Researcher: A lone tryptophan stands out on the largely helical site of our target, a DUF86 domain-containing protein from Chloroflexota.

The target sequence is: MKPSTFDPILVHQILLNIAAAIEWIERRSQGIDSAEEFLTSDDGIDRLDGIAMMLIAIGENLKQLDSVAAIDLDHQFPDVDWKGAKGIRDFLSHHYFALDAEVIFDVCQNKIDGLKRAIDALLEQWPGDEGTP

The starting minibinder, 66 residues long, is: MKKKTYIERRYRVFKEYMEFLSETLSGFAEVYEKLDNPKVKKATLKDMKATIRLMERETKLFKEVL

This is the structural model for those sequences.
Amino acid sequence: MKPSTFDPILVHQILLNIAAAIEWIERRSQGIDSAEEFLTSDDGIDRLDGIAMMLIAIGENLKQLDSVAAIDLDHQFPDVDWKGAKGIRDFLSHHYFALDAEVIFDVCQNKIDGLKRAIDALLEQWPGDEGTP
Amino acid sequence: MKKKTYIERRYRVFKEYMEFLSETLSGFAEVYEKLDNPKVKKATLKDMKATIRLMERETKLFKEVL
Repeated sequence: MKPSTFDPILVHQILLNIAAAIEWIERRSQGIDSAEEFLTSDDGIDRLDGIAMMLIAIGENLKQLDSVAAIDLDHQFPDVDWKGAKGIRDFLSHHYFALDAEVIFDVCQNKIDGLKRAIDALLEQWPGDEGTP
Repeated sequence: MKKKTYIERRYRVFKEYMEFLSETLSGFAEVYEKLDNPKVKKATLKDMKATIRLMERETKLFKEVL
């Protein structure tokens, strides 16, 4: 059952999308030392908004990964809050001006590195079209 | 609090996100063309549809800023 609904090429593409979003977040969060720093300049607000959008994209791609692959992410990578990552969209999309800079900063500071390591490990497990003609 | 500056700032974020979503959509389209299994092709189309939905929402939000 699991092998018949699982395609490494599709899984690899989903993982690539997540990895690209993580790289974007890392570049735009560099140099931000506090949640308040996001809010004190136009550049900070641009970074905050962009990071929020990329987090939403990550959550959607993680839901798609769940729908096409039976990977026990919670077991393999227990340090990552997979439920939180998948649910971030509902929080952010309802509170545009109340975007919690504290939540976004916490994700950038404390959570994105673990997510990146998990995605990099999964990409090594599922190389995709690099191994097929 | 200048309207023009606010719109220009929102445009830069919108443009960058739309570029990301466009690349995501292209990636899924390429996967769809490579695959033969109908169940997996259907899942890929579902992923493309979700990406299009994100693009639609962001476009609508940006139009409201204008």

How do they meet?

Modeller: All structures and binding changes here are computed predictions rather than experimental observations. The binder has two helices joined by a loop. Its first helix runs from the target's acidic D42 and D46, past M53, M54 and that tryptophan, W24, to I9 and L10. Each variant is compared with the parent sequence, the best design so far.

Researcher: What do binder mutations L35T+V40T do?

Modeller: They are predicted to boost binding greatly, and both enter the parent sequence. Loop residue 35 trades contact with target I9 for a hydrogen bond to D7. In the second helix, T40 keeps valine's contacts and hydrogen-bonds to the target's D7 backbone. Nearby binder residues also engage target T5 and F6. Threonine's hydroxyl plausibly suits this polar loop, though neither mutation is isolated.

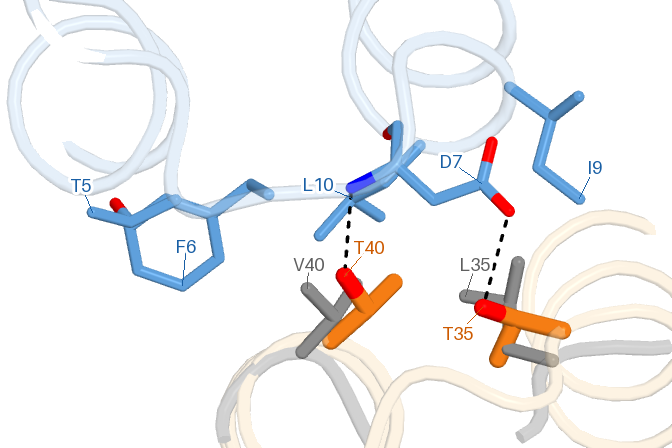
L35T+V40T beside target D7, I9 and L10, with old side chains gray, new ones orange and target residues blue. Here and below, any dashes link polar atoms that lie close in one sampled model; the text goes by what most predictions agree on, which may be fewer bonds.

Researcher: And F20Y+V31I, in the first helix?

Modeller: Predicted binding is about unchanged, so the parent sequence stays. Y20 adds a hydrogen bond to the target's N17 backbone, while I31 touches the same residues as valine. The new bond may merely repay the cost of removing water from the hydroxyl.

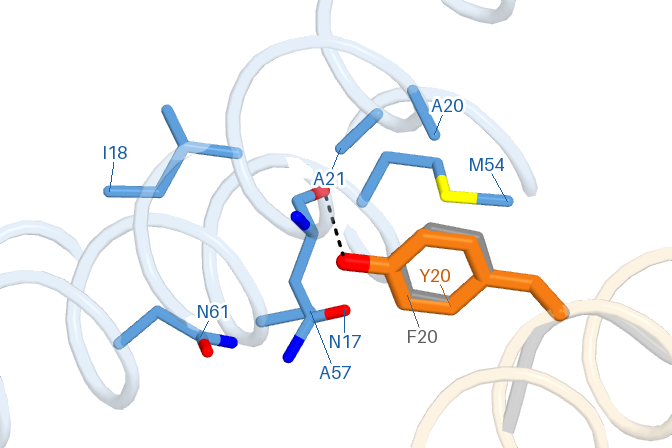
F20Y near target N17, A20, A21 and M54.

Researcher: What about R9M+K39S+E58K?

Modeller: That variant is far inferior by the score. In the first helix, R9 forms salt bridges with target D42 and D46 and hydrogen-bonds to D42's backbone; methionine retains only the packing. S39 still touches target F6, and K58 grazes target D49 and M53. Lost charge pairing is a likely contributor.

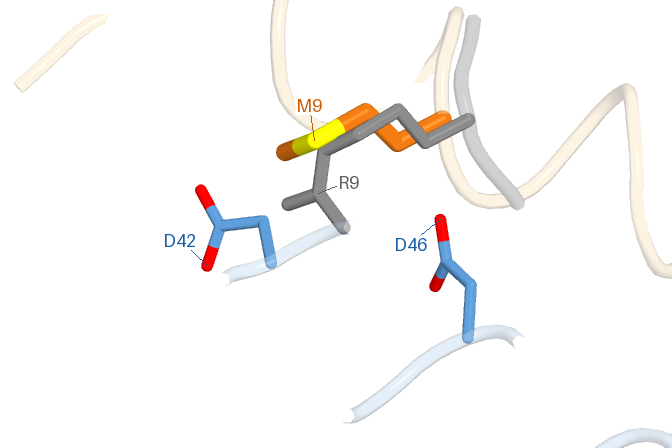
R9M beside target D42 and D46.

Researcher: How does E23W+K39E+D47A fare?

Modeller: It is superior by the score and becomes the parent sequence. E23 has no lasting contact, whereas tryptophan reaches from the first helix onto target N17 and A20. In the second helix, E39 and A47 keep their positions' contacts with target F6 and Q64, respectively. Added ring surface may help, as may removing aspartate's charge from the interface.

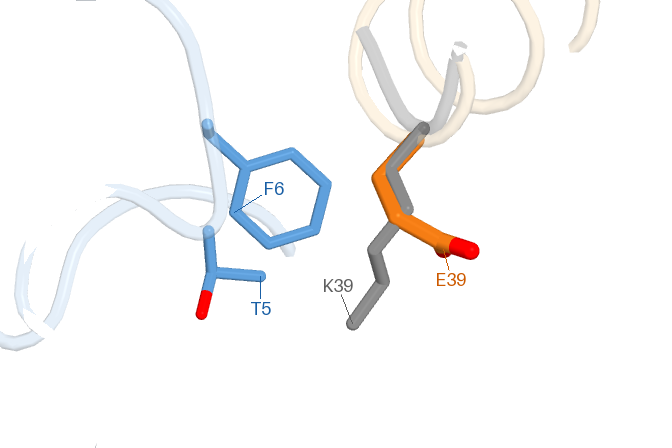
K39E beside target T5 and F6.

Researcher: What happens with R9M+F28P+A47Y?

Modeller: It is predicted to diminish binding. M9 again loses the salt bridges. F28 covers target L10, Q13 and I14, but proline reaches only Q13 and may strain the first helix. Y47 gains hydrogen bonds to target N17 and N61, apparently without compensating.

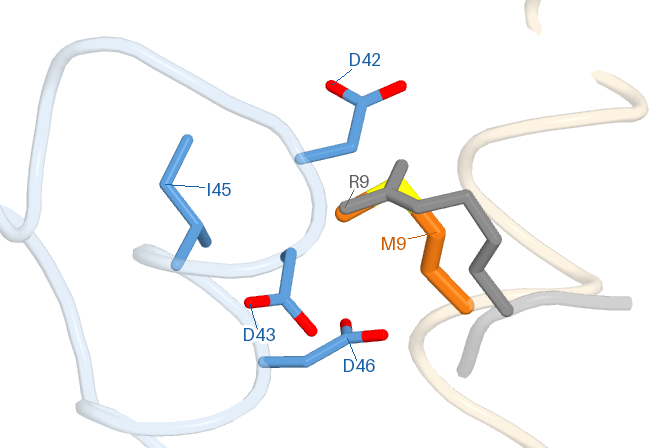
R9M near target D42, I45 and D46.

Researcher: And E16F+F28I+T44I+A50I?

Modeller: The score is about level, and nothing carries forward. F16 exchanges a salt bridge with target R28 for broader packing across W24, R28, G50 and M54. I44 settles against target L10, while I28 loses phenylalanine's close fit and I50 remains marginal. Gains and losses may cancel.

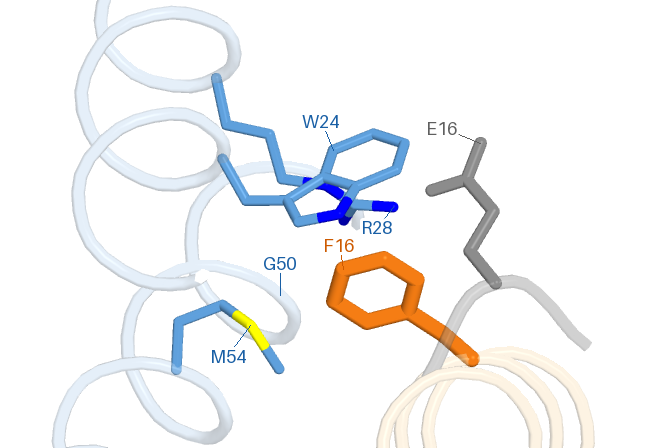
E16F among target W24, R28, G50 and M54.

Researcher: What does F28M+E58L give?

Modeller: A variant inferior by the score. M28 still meets target L10, Q13 and I14, and L58 still meets target M53, although binder W23 loses target N17. The contacts explain little here; flexible methionine may fit less well than a rigid ring.

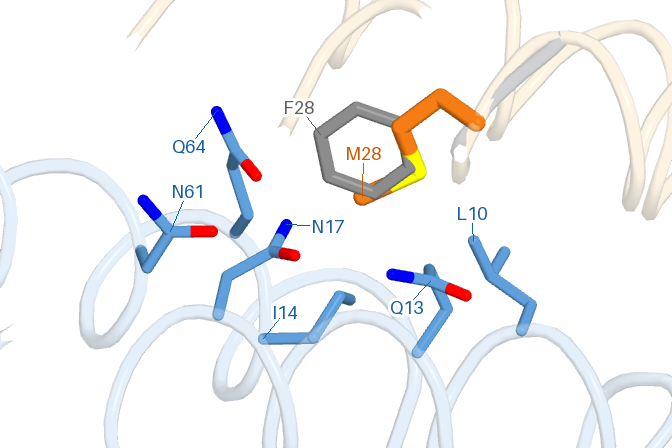
F28M beside target L10, Q13 and I14.

Researcher: How about Y6F+R10K+T24Q+A50G?

Modeller: This set is predicted to boost binding and joins the parent sequence. In the first helix, K10 pairs with both target D46 and D49, where arginine reaches only D49, though binder R12 loses its own bridge to D46. The longer Q24 keeps target N17 and adds a hydrogen bond to N61. F6 and G50 make little or no contact. Elsewhere, binder Y17 gains target M54, and binder K34 pairs with target D129. No single mutation can take the credit.

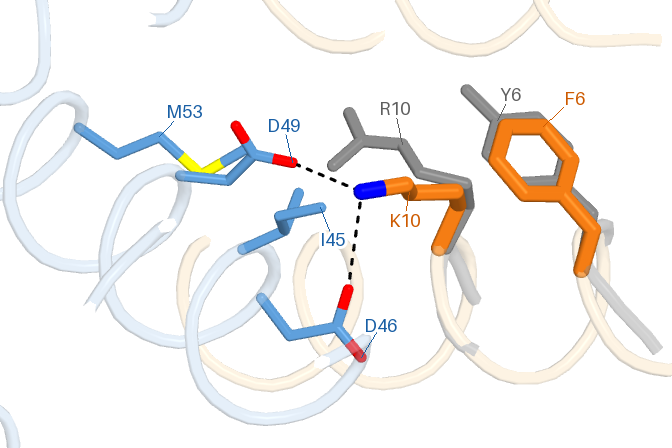
R10K+Y6F with target I45, D46, D49 and M53.

Researcher: What follows from Q24M+N37S+K46N+E58R?

Modeller: Little change in predicted binding, so the parent sequence stands. M24 drops the hydrogen bond to target N61, and loop residue S37 drops one to the target's T5 backbone. N46 brushes target Q64, and R58 keeps target M53. Those bonds may be dispensable, or offset by binder L61 newly meeting target Y96.

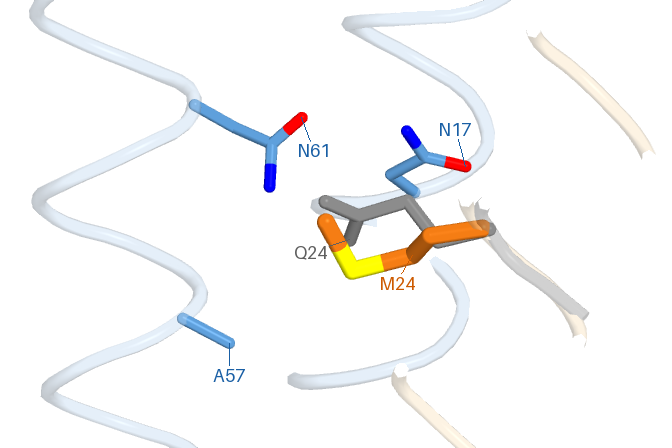
Q24M near target N17, A57 and N61.

Researcher: And F28A+T40I?

Modeller: The pair is predicted to diminish binding. Alanine only skims target Q13, giving up L10 and I14. I40 lacks the hydroxyl that bonds to the target's D7 backbone, and neighbouring binder loop contacts fall away too. Either loss could matter.

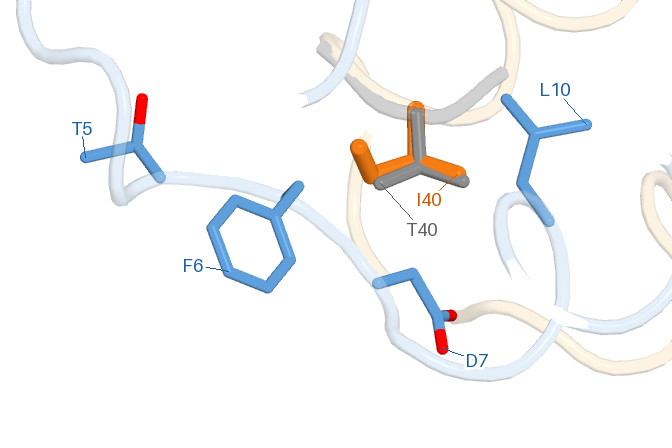
T40I beside target F6, D7 and L10.

Researcher: What is the result for V13N+R57D?

Modeller: By the score, it is inferior. In the second helix, D57 replaces a like-charge encounter with target R89 by a salt bridge, but loses a hydrogen bond to target H94. In the first, N13 bonds to the target's D46 backbone while surrendering valine's packing against D46 and D49; binder K10 also loses D46. The new polar pairs seem not to cover these costs.

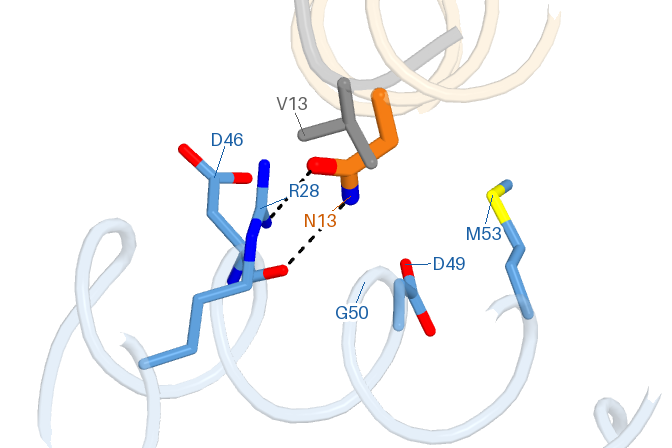
V13N near target D46, D49 and M53.

Researcher: How does V13Y+W23T+F28Y+V31I compare?

Modeller: It is predicted to diminish binding. Y13 retains target D46 but loses D49 and M53, and T23 loses tryptophan's contacts. Y28 hydrogen-bonds to target N17 but leaves I14, while I31 keeps valine's partners. Thinner packing along the first helix is a plausible cause.

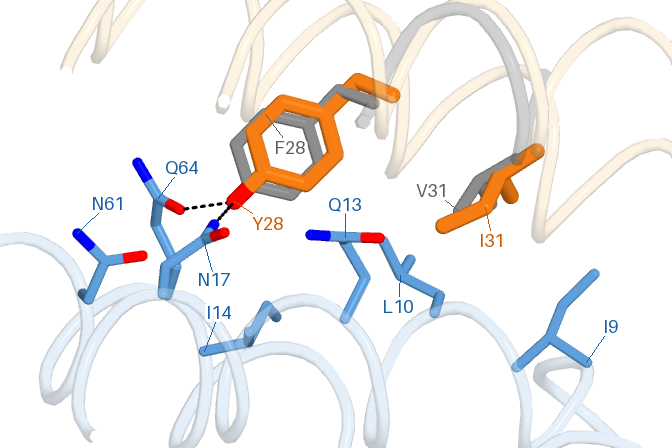
F28Y+V31I near target I9, L10, Q13, I14 and N17.

Researcher: And F14Y+N37S+G50A?

Modeller: It roughly ties with the parent sequence, which stays. Position 14 has no lasting target contact either way, and position 50 remains peripheral. S37 again gives up the bond to target T5, suggesting that bond matters little.

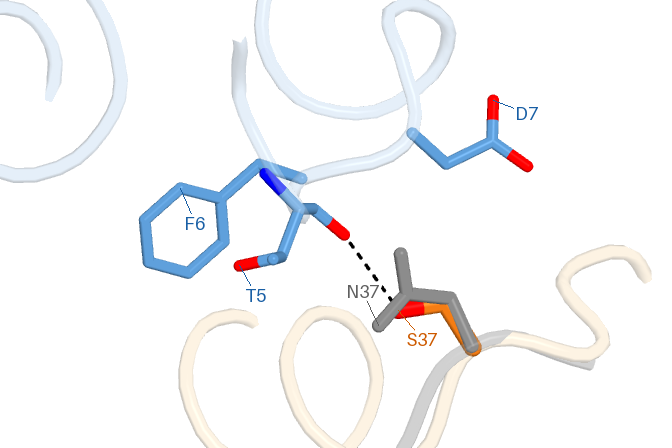
N37S beside target T5, F6 and D7.

Researcher: What about K10L+F28Y+K46L+L61V?

Modeller: This variant is inferior by the score. Leucine at binder position 10 forfeits the salt bridges to target D46 and D49. Y28 keeps the ring's packing and adds hydrogen bonds to target N17 and N61, while L46 and V61 make little or no contact. The lost charge may be responsible, though burying tyrosine's hydroxyl could also cost something.

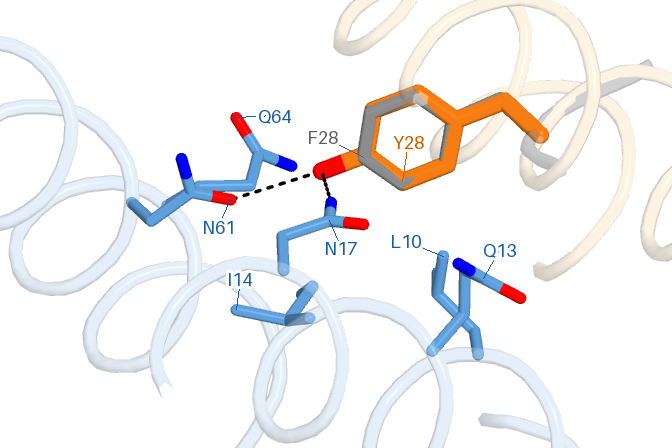
F28Y among target L10, I14, N17 and N61.

Researcher: What do W23E+Q24M+K49E+E58R do?

Modeller: They leave predicted binding about the same and are not kept. E23 loses target N17 and A20, and M24 loses the bond to target N61. E49 stays clear of the interface, and R58 rests against target M53. The contacts don't explain this tolerance, which cautions against crediting W23 or Q24 alone for earlier gains.

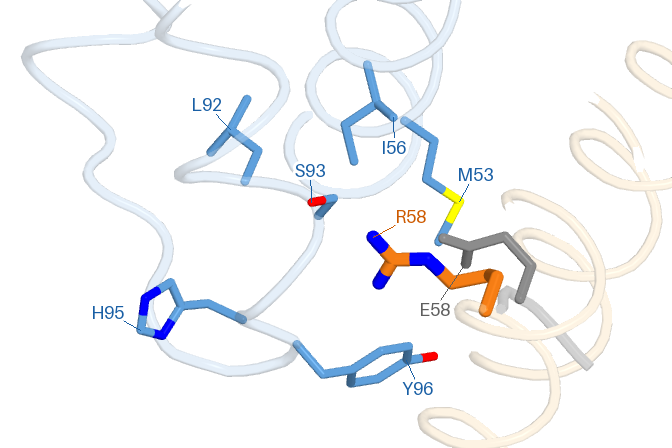
E58R near target M53, I56 and Y96.

Researcher: And F20Y+Q24F+T35I+L54F?

Modeller: Together they are predicted to diminish binding sharply. F24 and I35 lose hydrogen bonds to target N61 and D7, respectively, and the second helix loses contact with target F6. Y20 bonds to the target's A20 backbone, and F54 adds contact with target I56. Since other variants tolerate F20Y or losing the N61 bond, I suspect the loosened loop or added bulk at positions 24 and 54.

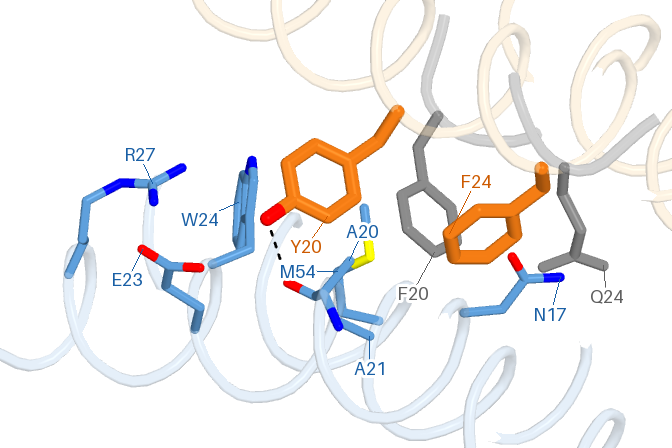
F20Y+Q24F near target N17, A20, W24 and M54.

Researcher: Which design is best overall?

Modeller: The one carrying Y6F+R10K+E23W+T24Q+L35T+K39E+V40T+D47A+A50G. It is far superior to the start by the score, and its interface is confidently predicted.

Its sequence is: MKKKTFIERKYRVFKEYMEFLSWQLSGFAEVYEKTDNPETKKATLKAMKGTIRLMERETKLFKEVL

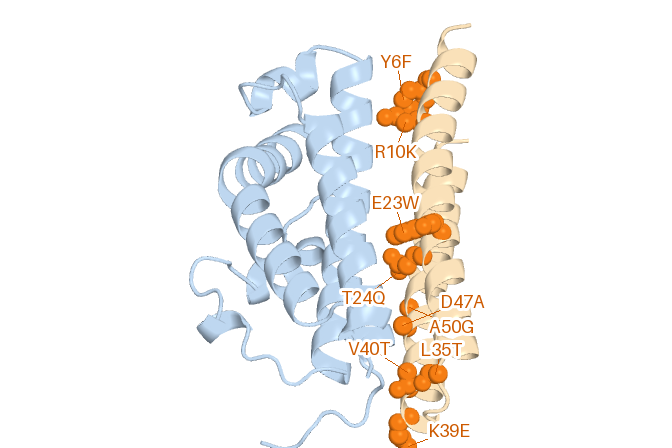
The final complex, with the target pale blue, the binder pale orange and side chains that differ from the start as orange spheres.

Researcher: What does this target want from a binder?

Modeller: The predictions favor positive side chains at binder positions 9 and 10, facing target D42, D46 and D49, with compact valine at 13. In the middle, binder Y17 and F20 lay aromatic rings over the target's M53, M54 and W24 region. Phenylalanine at 28 suits target L10, Q13 and I14, and threonines at 35 and 40 supply small hydrogen-bonding groups for target D7. Positions 23, 24 and 37 appear more adaptable.

The predictions argue against removing those positive charges, putting alanine or proline at 28, or replacing either threonine with a purely hydrophobic residue. Because the mutations come in groups, each preference remains an inference.